The target is an AraC family transcriptional regulator.

Target sequence: MSSLHELVETFRQDLPSPDPAWPPMVQETVAYLHHHLFDPDFSVATLRDTLRLHDHNVSSVFAACLGSGIRAYVNRRRVEAAQMLLRQTTASITEVALAVGYANVSTFTQAFRRATGLTPTTYRQAQKK

Starting antibody, heavy and light variable domains, each numbered sequentially from its first residue: VH: QVQLQESGAELVRPGASVKLSCKASGYTFTDYDMNWVKQRPGQGLEWIGNIDPDDGYTNYNQKFKDKATLTVDKSSNTAYIQLSSPTSEDSAVYYCTRWDSEDRYWGQGTTLTVSA VL: DIQLTQSPALMSASPGEKVTMTCSASSSVNLFYWYQQKPRSSPKPWIYLASNLASGVPARFSGSGSGTSYSLTISSMEAEDAATYYCQQLSNSSVTFGGGTKLELK

Modelled complex:
Amino acid sequence: MSSLHELVETFRQDLPSPDPAWPPMVQETVAYLHHHLFDPDFSVATLRDTLRLHDHNVSSVFAACLGSGIRAYVNRRRVEAAQMLLRQTTASITEVALAVGYANVSTFTQAFRRATGLTPTTYRQAQKK
Amino acid sequence: QVQLQESGAELVRPGASVKLSCKASGYTFTDYDMNWVKQRPGQGLEWIGNIDPDDGYTNYNQKFKDKATLTVDKSSNTAYIQLSSPTSEDSAVYYCTRWDSEDRYWGQGTTLTVSA
Amino acid sequence: DIQLTQSPALMSASPGEKVTMTCSASSSVNLFYWYQQKPRSSPKPWIYLASNLASGVPARFSGSGSGTSYSLTISSMEAEDAATYYCQQLSNSSVTFGGGTKLELK
């Protein structure tokens, strides 16, 4: 069985490339997000600093292209990776949370329940059927 | 169903600061910017600015930078616009509006009247 | 700021006529929208991303254009289409609206 690190790296690498029809700023933002997806200290403020997007309407333009804000996008992708790990491994809920970039299980469980309607434990149990 | 419920009509004297509110429901408040738009009677639409409710980051139309202050209260899912030193030029309908890729949700508008 | 200029400012059409109004941008834009507004109502989303009809918009409406030149077309005017139409762009530097085209029933 591949390590959690190998599985999340493969997930990250398999994410779709930015749509070339999007504004260049959105394409660059998505590329940054995919590279930093699992960083536990990710913040939109750091993204703005790194990409020099101060005085830019980045969150609104991003939402117009992607359907939601930047933090919501990151949480959605992290939960998708967590669903994959819950299906493919027996790793603990804590190990899964850390692997997908959450600093603690409580934050992960809240994000996971918001996205899926289930706790991570219940989700894994439902997949065995 | 997304709803944006704005505060009621306001009548103020020139110079009396005013704060208008927009309460959001039916979606995750921190997932989308909140935009504010001004429309004077019989005139077109002007974008004032927006705020990211997650971290409070704002973008302003330069025209409104010294007039408007945008804030949020995440605990009540409410966005605010505060107008400093109102004049008759500030008499307008103020809309809050939230946008995604396909949908544009608008509040009902708040009429502000600035009269002597 | 990207300026949006709508033409004409005012127009009339009889039921059944084809209606075309335009919006030109001072520089190229990517994210472009149209709204319909009737008196004492908030603007209603009408066309998103230049050519896609918002939910509930009749099929007689269409949008086209790219870059600096955009248009809204009604293939056959109906009385309920009398309204003011606004174009809007969304960019990383600004959000701007056109001045509006008021469409009246003749």
């Amino acid at each position: 069985m591949s390590s959690l690190h190998e599985l999340v790296e493969t997930f990250r690498q398999d994410l779709p490339s930015p749509d070339p029809a999007w504004p260049p700023m959105v394409q660059e933002t998505v590329a940054y997000l995919h590279h930093h997806l699992f960083d536990p200290d990710f913040s939109v403020a750091t993204l703005r600093d790194t990409l020099r997007l101060h005085d830019h309407n980045v969150s609104s333009v991003f939402a117009a292209c992607l359907g939601s804000g930047i933090r919501a996008y990151v949480n959605r992708r992290r939960v998708e990776a967590a669903q994959m790990l819950l299906r493919q491994t027996t790793a603990s809920i804590t190990e899964v949370a850390l692997a997908v970039g959450y600093a603690n299980v409580s934050t992960f469980t809240q994000a996971f329940r918001r996205a899926t309607g289930l706790t991570p434990t219940t989700y894994r149990q439902a997949q065995k059927k | 169903q997304v709803q944006l419920q704005e505060s009621g009509a306001e009548l103020v004297r020139p110079g009396a600061s005013v704060k208008l509110s927009c309460k959001a429901s039916g979606y995750t408040f921190t997932d989308y910017d909140m935009n504010w738009v001004k429309q004077r009677p019989g005139q077109g639409l002007e974008w004032i600015g927006n705020i990211d409710p997650d971290d409070g980051y704002t973008n302003y139309n330069q025209k409104f930078k010294d007039k408007a202050t945008l804030t949020v209260d995440k605990s009540s899912n409410t966005a605010y616009i505060q107008l400093s030193s109102p004049t008759s030029e500030d008499s307008a309908v103020y809309y809050c509006t939230r946008w995604d890729s396909e949908d544009r949700y608008w509040g009902q508008g708040t009429t502000l009247t600035v009269s002597a | 700021d990207i300026q949006l200029t709508q033409s004409p400012a005012l127009m009339s059409a009889s039921p059944g006529e084809k209606v075309t109004m335009t919006c030109s941008a001072s520089s190229s834009v990517n994210l472009f929208y149209w709204y319909q507004q009737k008196p004492r109502s908030s603007p209603k989303p009408w066309i998103y991303l230049a050519s896609n009809l918002a939910s509930g918009v009749p099929a007689r409406f269409s949008g086209s254009g790219s870059g600096t030149s955009y248009s809204l077309t009604i293939s056959s005017m109906e009385a309920e289409d009398a309204a003011t139409y606004y174009c809007q762009q969304l960019s990383n530097s600004s959000v701007t609206f056109g001045g509006g085209t008021k469409l009246e029933l003749k």

Structures and outcomes alike are computed, not measured: a change in binding here means a change in how favourably a structure prediction model rates the variant's interface.

## Candidate 1: heavy-chain D31S/S101V

Introducing heavy-chain D31S/S101V into the binder is predicted to decrease its affinity for the target by a large margin. In the starting design, D31 in CDR-H1 forms a backbone-to-backbone hydrogen bond with target G69 and lies against A72, while S101 in CDR-H3 forms another with A63 and rests on A64. The model finds no trustworthy placement for the candidate, so its new contacts cannot be read. Both hydrogen bonds run through the backbone, which side-chain replacements leave in place, so the old contacts do not explain the size of the loss. Nor can it be assigned to either replacement. The starting design remains the incumbent.

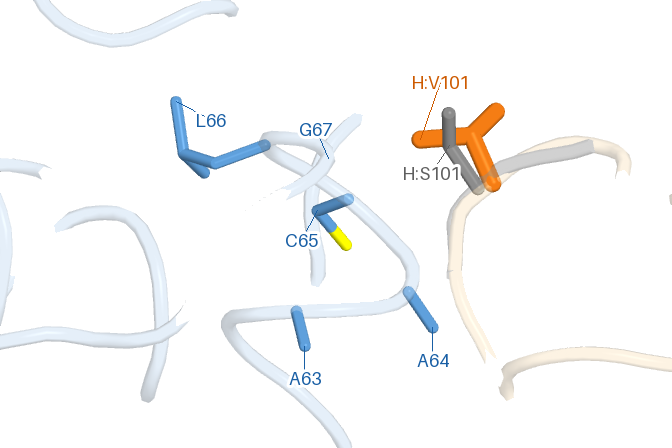
Heavy-chain S101V beside target residues A63, A64 and G67, with the old side chain in gray, the new one in orange and the target's residues in blue. Only one of the repeated predictions is pictured each time, with dashes for its possible hydrogen bonds; the text counts only contacts that most of the models share.

## Candidate 2: light-chain S91F

The takeaway for light-chain S91F is that predicted binding deteriorates sharply. S91 sits in CDR-L3, where its backbone hydrogen-bonds to target N57. With phenylalanine there, the model no longer settles on a reliable pose, and the fate of that bond is unknown. The likeliest inference is one of size: a large aromatic ring replaces a very small side chain at a position held close to the target. As the only replacement, S91F carries the whole predicted loss, and the incumbent stays as it was.

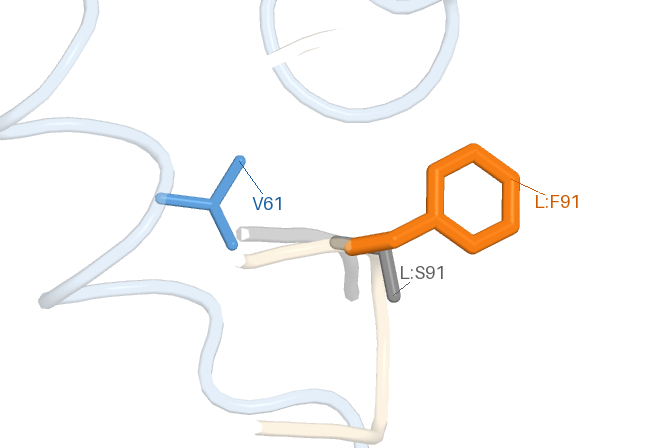
Light-chain S91F, shown with target residue V61.

## Candidate 3: heavy-chain S101E

The predicted change in binding for heavy-chain S101E is a decrease, plain but not extreme. The contacts themselves do not move. E101, like S101 before it, keeps the backbone-to-backbone hydrogen bond with target A63 and rests against A64. The listed interactions therefore leave the result unexplained, though the replacement does add a negative charge, which may be unwelcome at this point of CDR-H3. The serine stays in the incumbent.

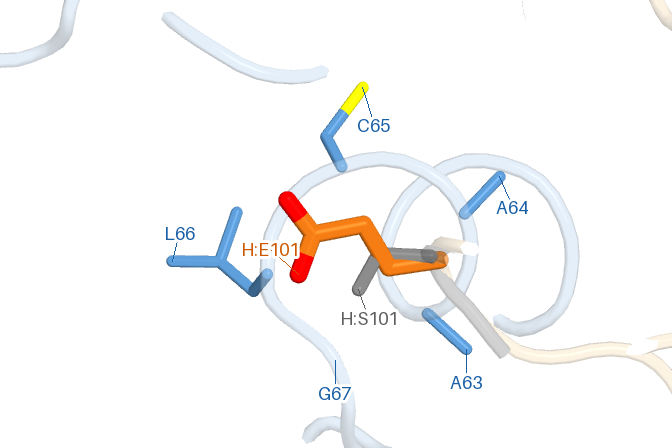
Heavy-chain S101E near target residues A63, A64 and C65.

## Candidate 4: heavy-chain D33N/D100E/light-chain S91F

With heavy-chain D33N/D100E/light-chain S91F in place, the target is predicted to be engaged far less well than by the incumbent. D33, in CDR-H1, sits against target S59 and S60, and its side chain hydrogen-bonds to both the side chain and the backbone of S60. D100, in CDR-H3, only grazes A63, A64 and G67, and light-chain S91 holds N57 through its backbone. The model again offers no dependable pose. S91F alone already brings a large predicted loss, so it may account for much of this one, and the candidate says little about D33N or D100E. None of the three is kept.

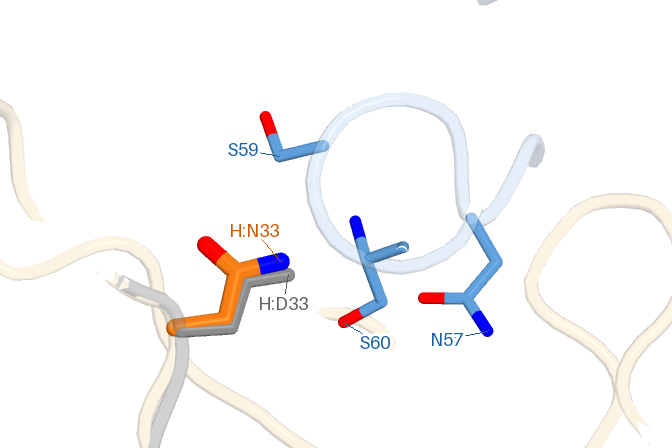
Heavy-chain D33N laid onto the earlier design's pose, with target residues N57, S59 and S60.

## Candidate 5: heavy-chain D54G

Introducing heavy-chain D54G into the binder is predicted to increase its affinity for the target. Position 54 is in CDR-H2 and makes only slight contact with target R71, before and after. The difference appears in its neighbours: heavy-chain D52 and D55, which already pair with R48, each gain a salt bridge with R71, while D52 gives up its hydrogen bond to S59. Removing one of three closely spaced negative charges may ease their mutual repulsion and let the remaining two serve the arginines. This is an inference, but the replacement is isolated and the predicted gain is its own. G54 is carried forward in the new incumbent.

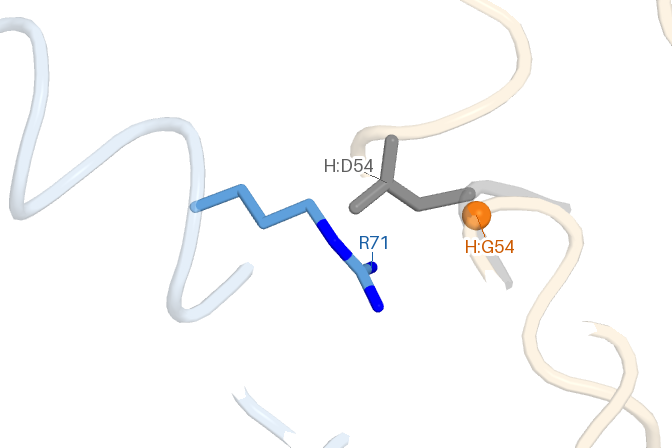
Heavy-chain D54G beside target residue R71.

## Candidate 6: heavy-chain Y57F/N59D

The takeaway for heavy-chain Y57F/N59D is a steep deterioration in predicted binding. Both residues belong to the CDR-H2 region. In the incumbent, Y57 lies against target R48 and H54, hydrogen-bonds to H54, and reaches the backbone of D55 with its side chain; the N59 side chain bonds to the backbone of H56. No reliable pose emerges for the candidate. Phenylalanine has no hydroxyl with which to replace tyrosine's hydrogen bonds, a plausible cost, but N59D changes at the same time and the two effects cannot be separated. The incumbent keeps Y57 and N59.

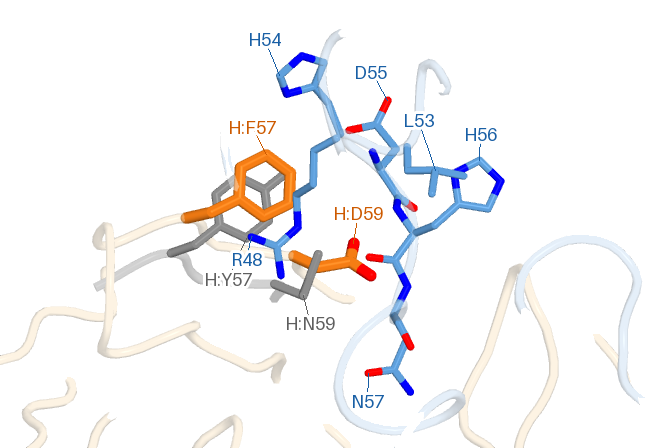
Heavy-chain Y57F and N59D among target residues R48, H54, D55 and H56.

## Candidate 7: heavy-chain D100N/S101K/light-chain N92D

The predicted change in binding for heavy-chain D100N/S101K/light-chain N92D is an increase. In CDR-H3, D100 makes only marginal contact, whereas N100 lies against target G67. K101 retains the interactions of S101, namely the backbone-to-backbone hydrogen bond with A63 and the contact with A64. In CDR-L3, D92 likewise preserves what N92 had: contact with M25 and H56, and a backbone-to-backbone hydrogen bond with N57. The new contact with G67 is the only visible difference, and it seems too small to explain the gain by itself. The credit belongs to the three together, and all three enter the incumbent.

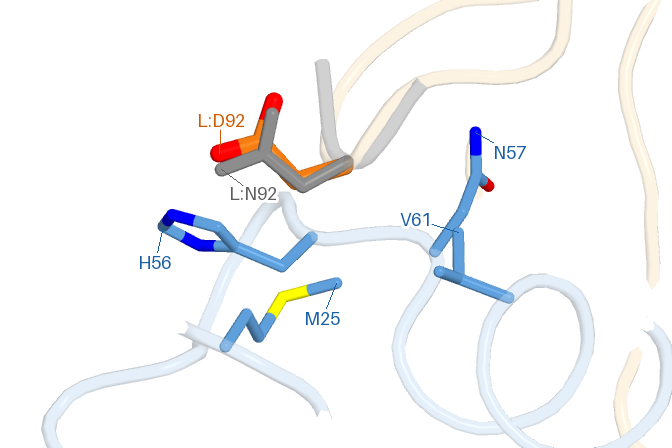
Light-chain N92D with target residues M25, H56 and N57.

## Candidate 8: heavy-chain N100S/light-chain L90Y/S93E

With heavy-chain N100S/light-chain L90Y/S93E in place, the target is predicted to be engaged far worse than by the incumbent. S100 loses the firmer contact with target G67. In CDR-L3, Y90 still covers S60 and V61 and adds A64, so contact alone does not condemn it. Residue 93 is at the edge of the interface, where serine lightly meets D55 and N57; E93 retains only a light contact with D55. Placing a glutamate beside an aspartate sets like charges against each other, which probably contributes, though the share of each replacement is unknown. The incumbent is unchanged.

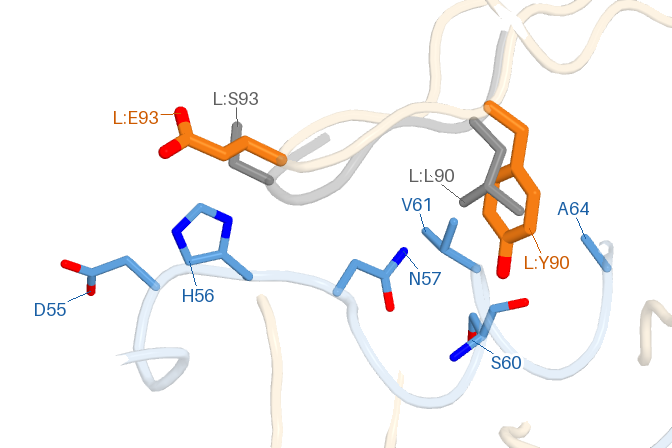
Light-chain L90Y and S93E near target residues D55, N57, S60, V61 and A64.

## Candidate 9: heavy-chain T30N/light-chain L31I/S91T

Introducing heavy-chain T30N/light-chain L31I/S91T into the binder is predicted to decrease its affinity for the target, though not drastically. N30 in CDR-H1 meets target R71 as lightly as T30 did. I31 in CDR-L1 keeps P23 and V61 but exchanges C65 for A64. T91 loses the backbone hydrogen bond to N57. Elsewhere, heavy-chain D31, Y32 and D33 lose hydrogen bonds to G69, G67 and the backbone of S60 respectively, while K101 gains a bond to the backbone of C65. The lost hydrogen bonds outnumber the new one, consistent with the decline, but no single replacement can be blamed. None is carried forward.

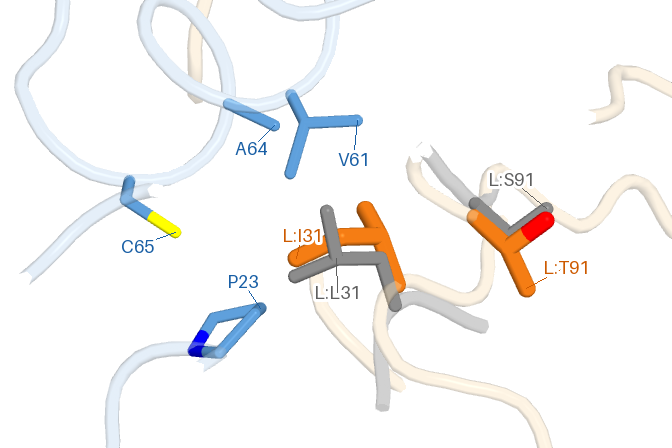
Light-chain L31I and S91T with target residues P23, V61, A64 and C65.

## Candidate 10: heavy-chain Y57H/light-chain S93R

The takeaway for heavy-chain Y57H/light-chain S93R is that predicted binding improves. H57 still lies against target R48 and H54; it loses the bond to the H54 side chain, and its remaining hydrogen bond moves from the backbone of D55 to that of H54. R93 changes more: where serine made slight contact, arginine forms a salt bridge with D55 and covers H56. The T30 backbone also gains a hydrogen bond to R71, while D31 loses its bond with G69. Opposite charges meeting at D55 offer a reasonable explanation, although the pair was tested only together. Both replacements join the incumbent.

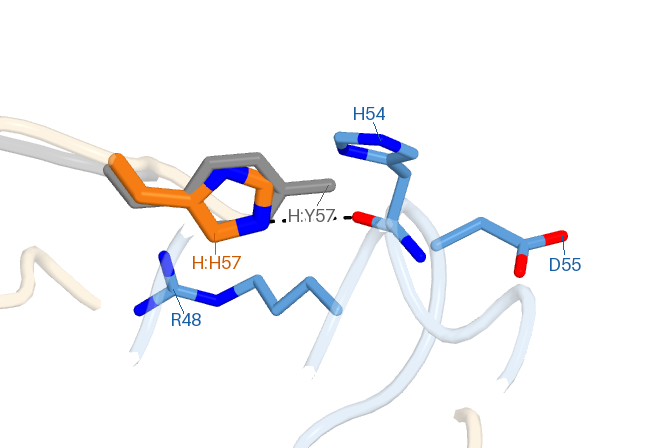
Heavy-chain Y57H beside target residues R48, H54 and D55.

## Candidate 11: light-chain L90Y/S94G

The predicted change in binding for light-chain L90Y/S94G is a large decrease. Y90 keeps target S60, loses V61 and gains A64. G94 makes the same slight contact with N57 as S94. The surroundings suffer more: heavy-chain Y32 leaves A63, N59 loses its bond to the backbone of H56, and light-chain S91 loses its backbone bond to N57. A regained D31 bond with G69 does not compensate. Tyrosine is bulkier and more polar than leucine, which may disturb this largely nonpolar contact, but S94G is not excluded as a cause. The incumbent keeps L90 and S94.

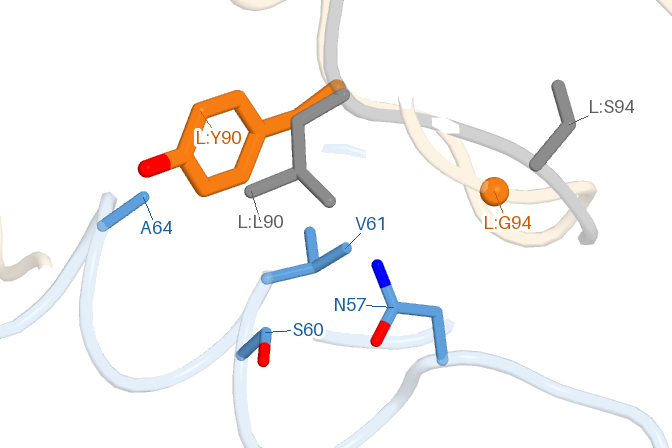
Light-chain L90Y and S94G near target residues N57, S60, V61 and A64.

## Candidate 12: heavy-chain D55N

With heavy-chain D55N in place, the target is predicted to be engaged far worse than by the incumbent. D55 in CDR-H2 forms salt bridges with target R48 and R71. N55 forms neither and merely skims V44 and A45. Some contacts appear elsewhere, including the D31 bond with G69, but N59 and light-chain S91 lose their hydrogen bonds to H56 and N57. Asparagine is close to aspartate in size but carries no charge, so the lost charge is the natural inference. The incumbent retains D55.

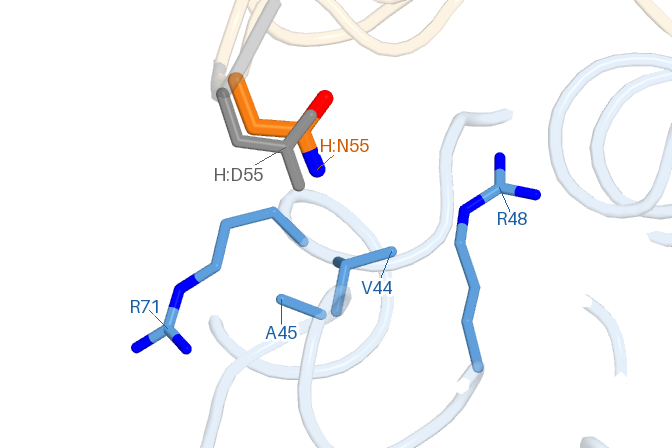
Heavy-chain D55N with target residues V44, A45, R48 and R71.

## Candidate 13: heavy-chain Y32F/D55Y/light-chain D92R

Introducing heavy-chain Y32F/D55Y/light-chain D92R into the binder is predicted to decrease its affinity for the target greatly. F32 still rests against target A63 and S68. Y55 loses both salt bridges, to R48 and R71, and lies against V44 instead. R92 keeps M25 and the backbone-to-backbone bond with N57, and adds H56. New hydrogen bonds from heavy-chain D52 to S59 and N59 to N57 do not rescue the candidate. The missing negative charge at position 55 is the most probable reason, while the effects of Y32F and D92R remain hidden beneath it. The incumbent does not change.

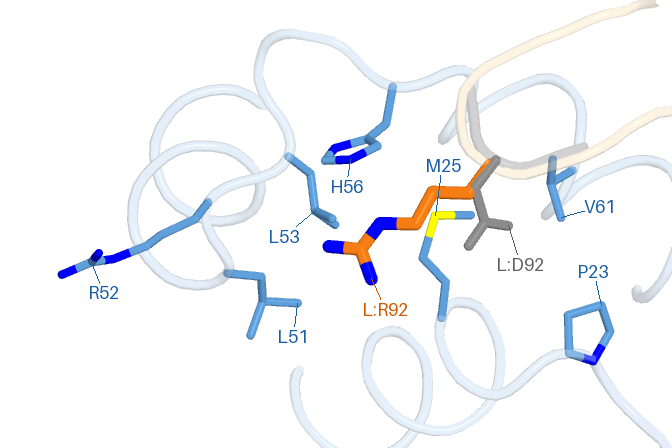
Light-chain D92R among target residues P23, M25, H56 and V61.

## Candidate 14: heavy-chain H57W/light-chain R93T

The takeaway for heavy-chain H57W/light-chain R93T is that predicted binding deteriorates severely. W57 stays against target R48 and H54 but loses the hydrogen bond to the H54 backbone. T93 gives up the salt bridge with D55 and the contact with H56, leaving only a faint touch on D55. The T30 bond to R71 and the N59 bond to H56 also disappear. Threonine has no charge to offer D55, which probably matters, but H57W may contribute as much. Both positions stay as they are in the incumbent.

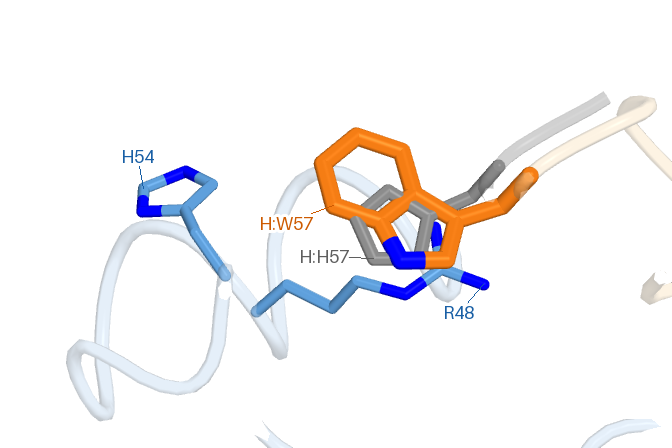
Heavy-chain H57W beside target residues R48 and H54.

## Candidate 15: heavy-chain D31N/D33A

The predicted change in binding for heavy-chain D31N/D33A is a large decrease. N31 remains against target A72, as D31 was. A33 loses both side-chain hydrogen bonds to S60 and only skirts S59 and S60. D55 also loses its salt bridge with R71, and light-chain L31 shifts from V61 to P23. Alanine's side chain cannot form hydrogen bonds, which makes D33A the more readily explained loss, but D31N is not cleared. Neither replacement is adopted.

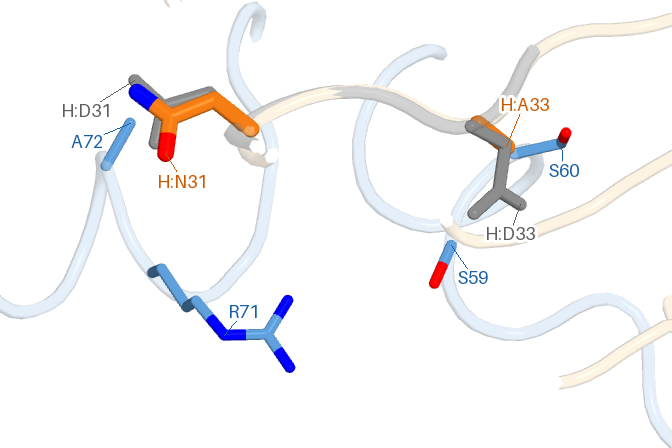
Heavy-chain D31N and D33A with target residues S59, S60, R71 and A72.

## The final design

The best design overall is the incumbent established by candidate 10. It combines heavy-chain D54G/Y57H/D100N/S101K with light-chain N92D/S93R, and is predicted to bind far better than the starting antibody.

Final heavy and light variable domains: VH: QVQLQESGAELVRPGASVKLSCKASGYTFTDYDMNWVKQRPGQGLEWIGNIDPGDGHTNYNQKFKDKATLTVDKSSNTAYIQLSSPTSEDSAVYYCTRWNKEDRYWGQGTTLTVSA VL: DIQLTQSPALMSASPGEKVTMTCSASSSVNLFYWYQQKPRSSPKPWIYLASNLASGVPARFSGSGSGTSYSLTISSMEAEDAATYYCQQLSDRSVTFGGGTKLELK

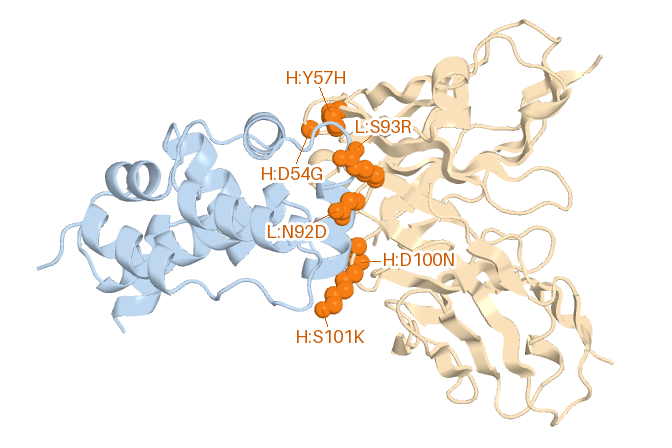
The whole final complex, with the target in pale blue, the binder in pale orange and the side chains that differ from the start as orange spheres.

## What this target wants from a binder

The predictions favor negative charge opposite target R48 and R71. Heavy-chain D55 is the clearest case: asparagine alone brings a large predicted loss, and tyrosine fails within a group. D52 shares the two arginines but is never varied. More acid is not better, since glycine is preferred to aspartate at position 54.

Target D55 calls for the opposite charge. At light-chain position 93, arginine belongs to an improved pair, whereas glutamate and threonine appear in candidates that fall far behind. Each came with other replacements, so the case is consistent but not isolated.

At S60, an acidic side chain able to hydrogen-bond is favored at heavy-chain position 33; asparagine and alanine both occur in poor combinations. At position 57, a polar aromatic residue that rests on R48 and H54 and keeps a hydrogen bond seems best, with tyrosine and histidine both serviceable and phenylalanine and tryptophan found only in losing pairs.

Light-chain position 91 should stay small: phenylalanine is costly by itself, and threonine belongs to a weaker group. Leucine is the safer choice at position 90, as tyrosine appears in two strongly disfavored candidates. At heavy-chain position 101, glutamate is best avoided, valine is doubtful, and lysine is acceptable in the company in which it was tried.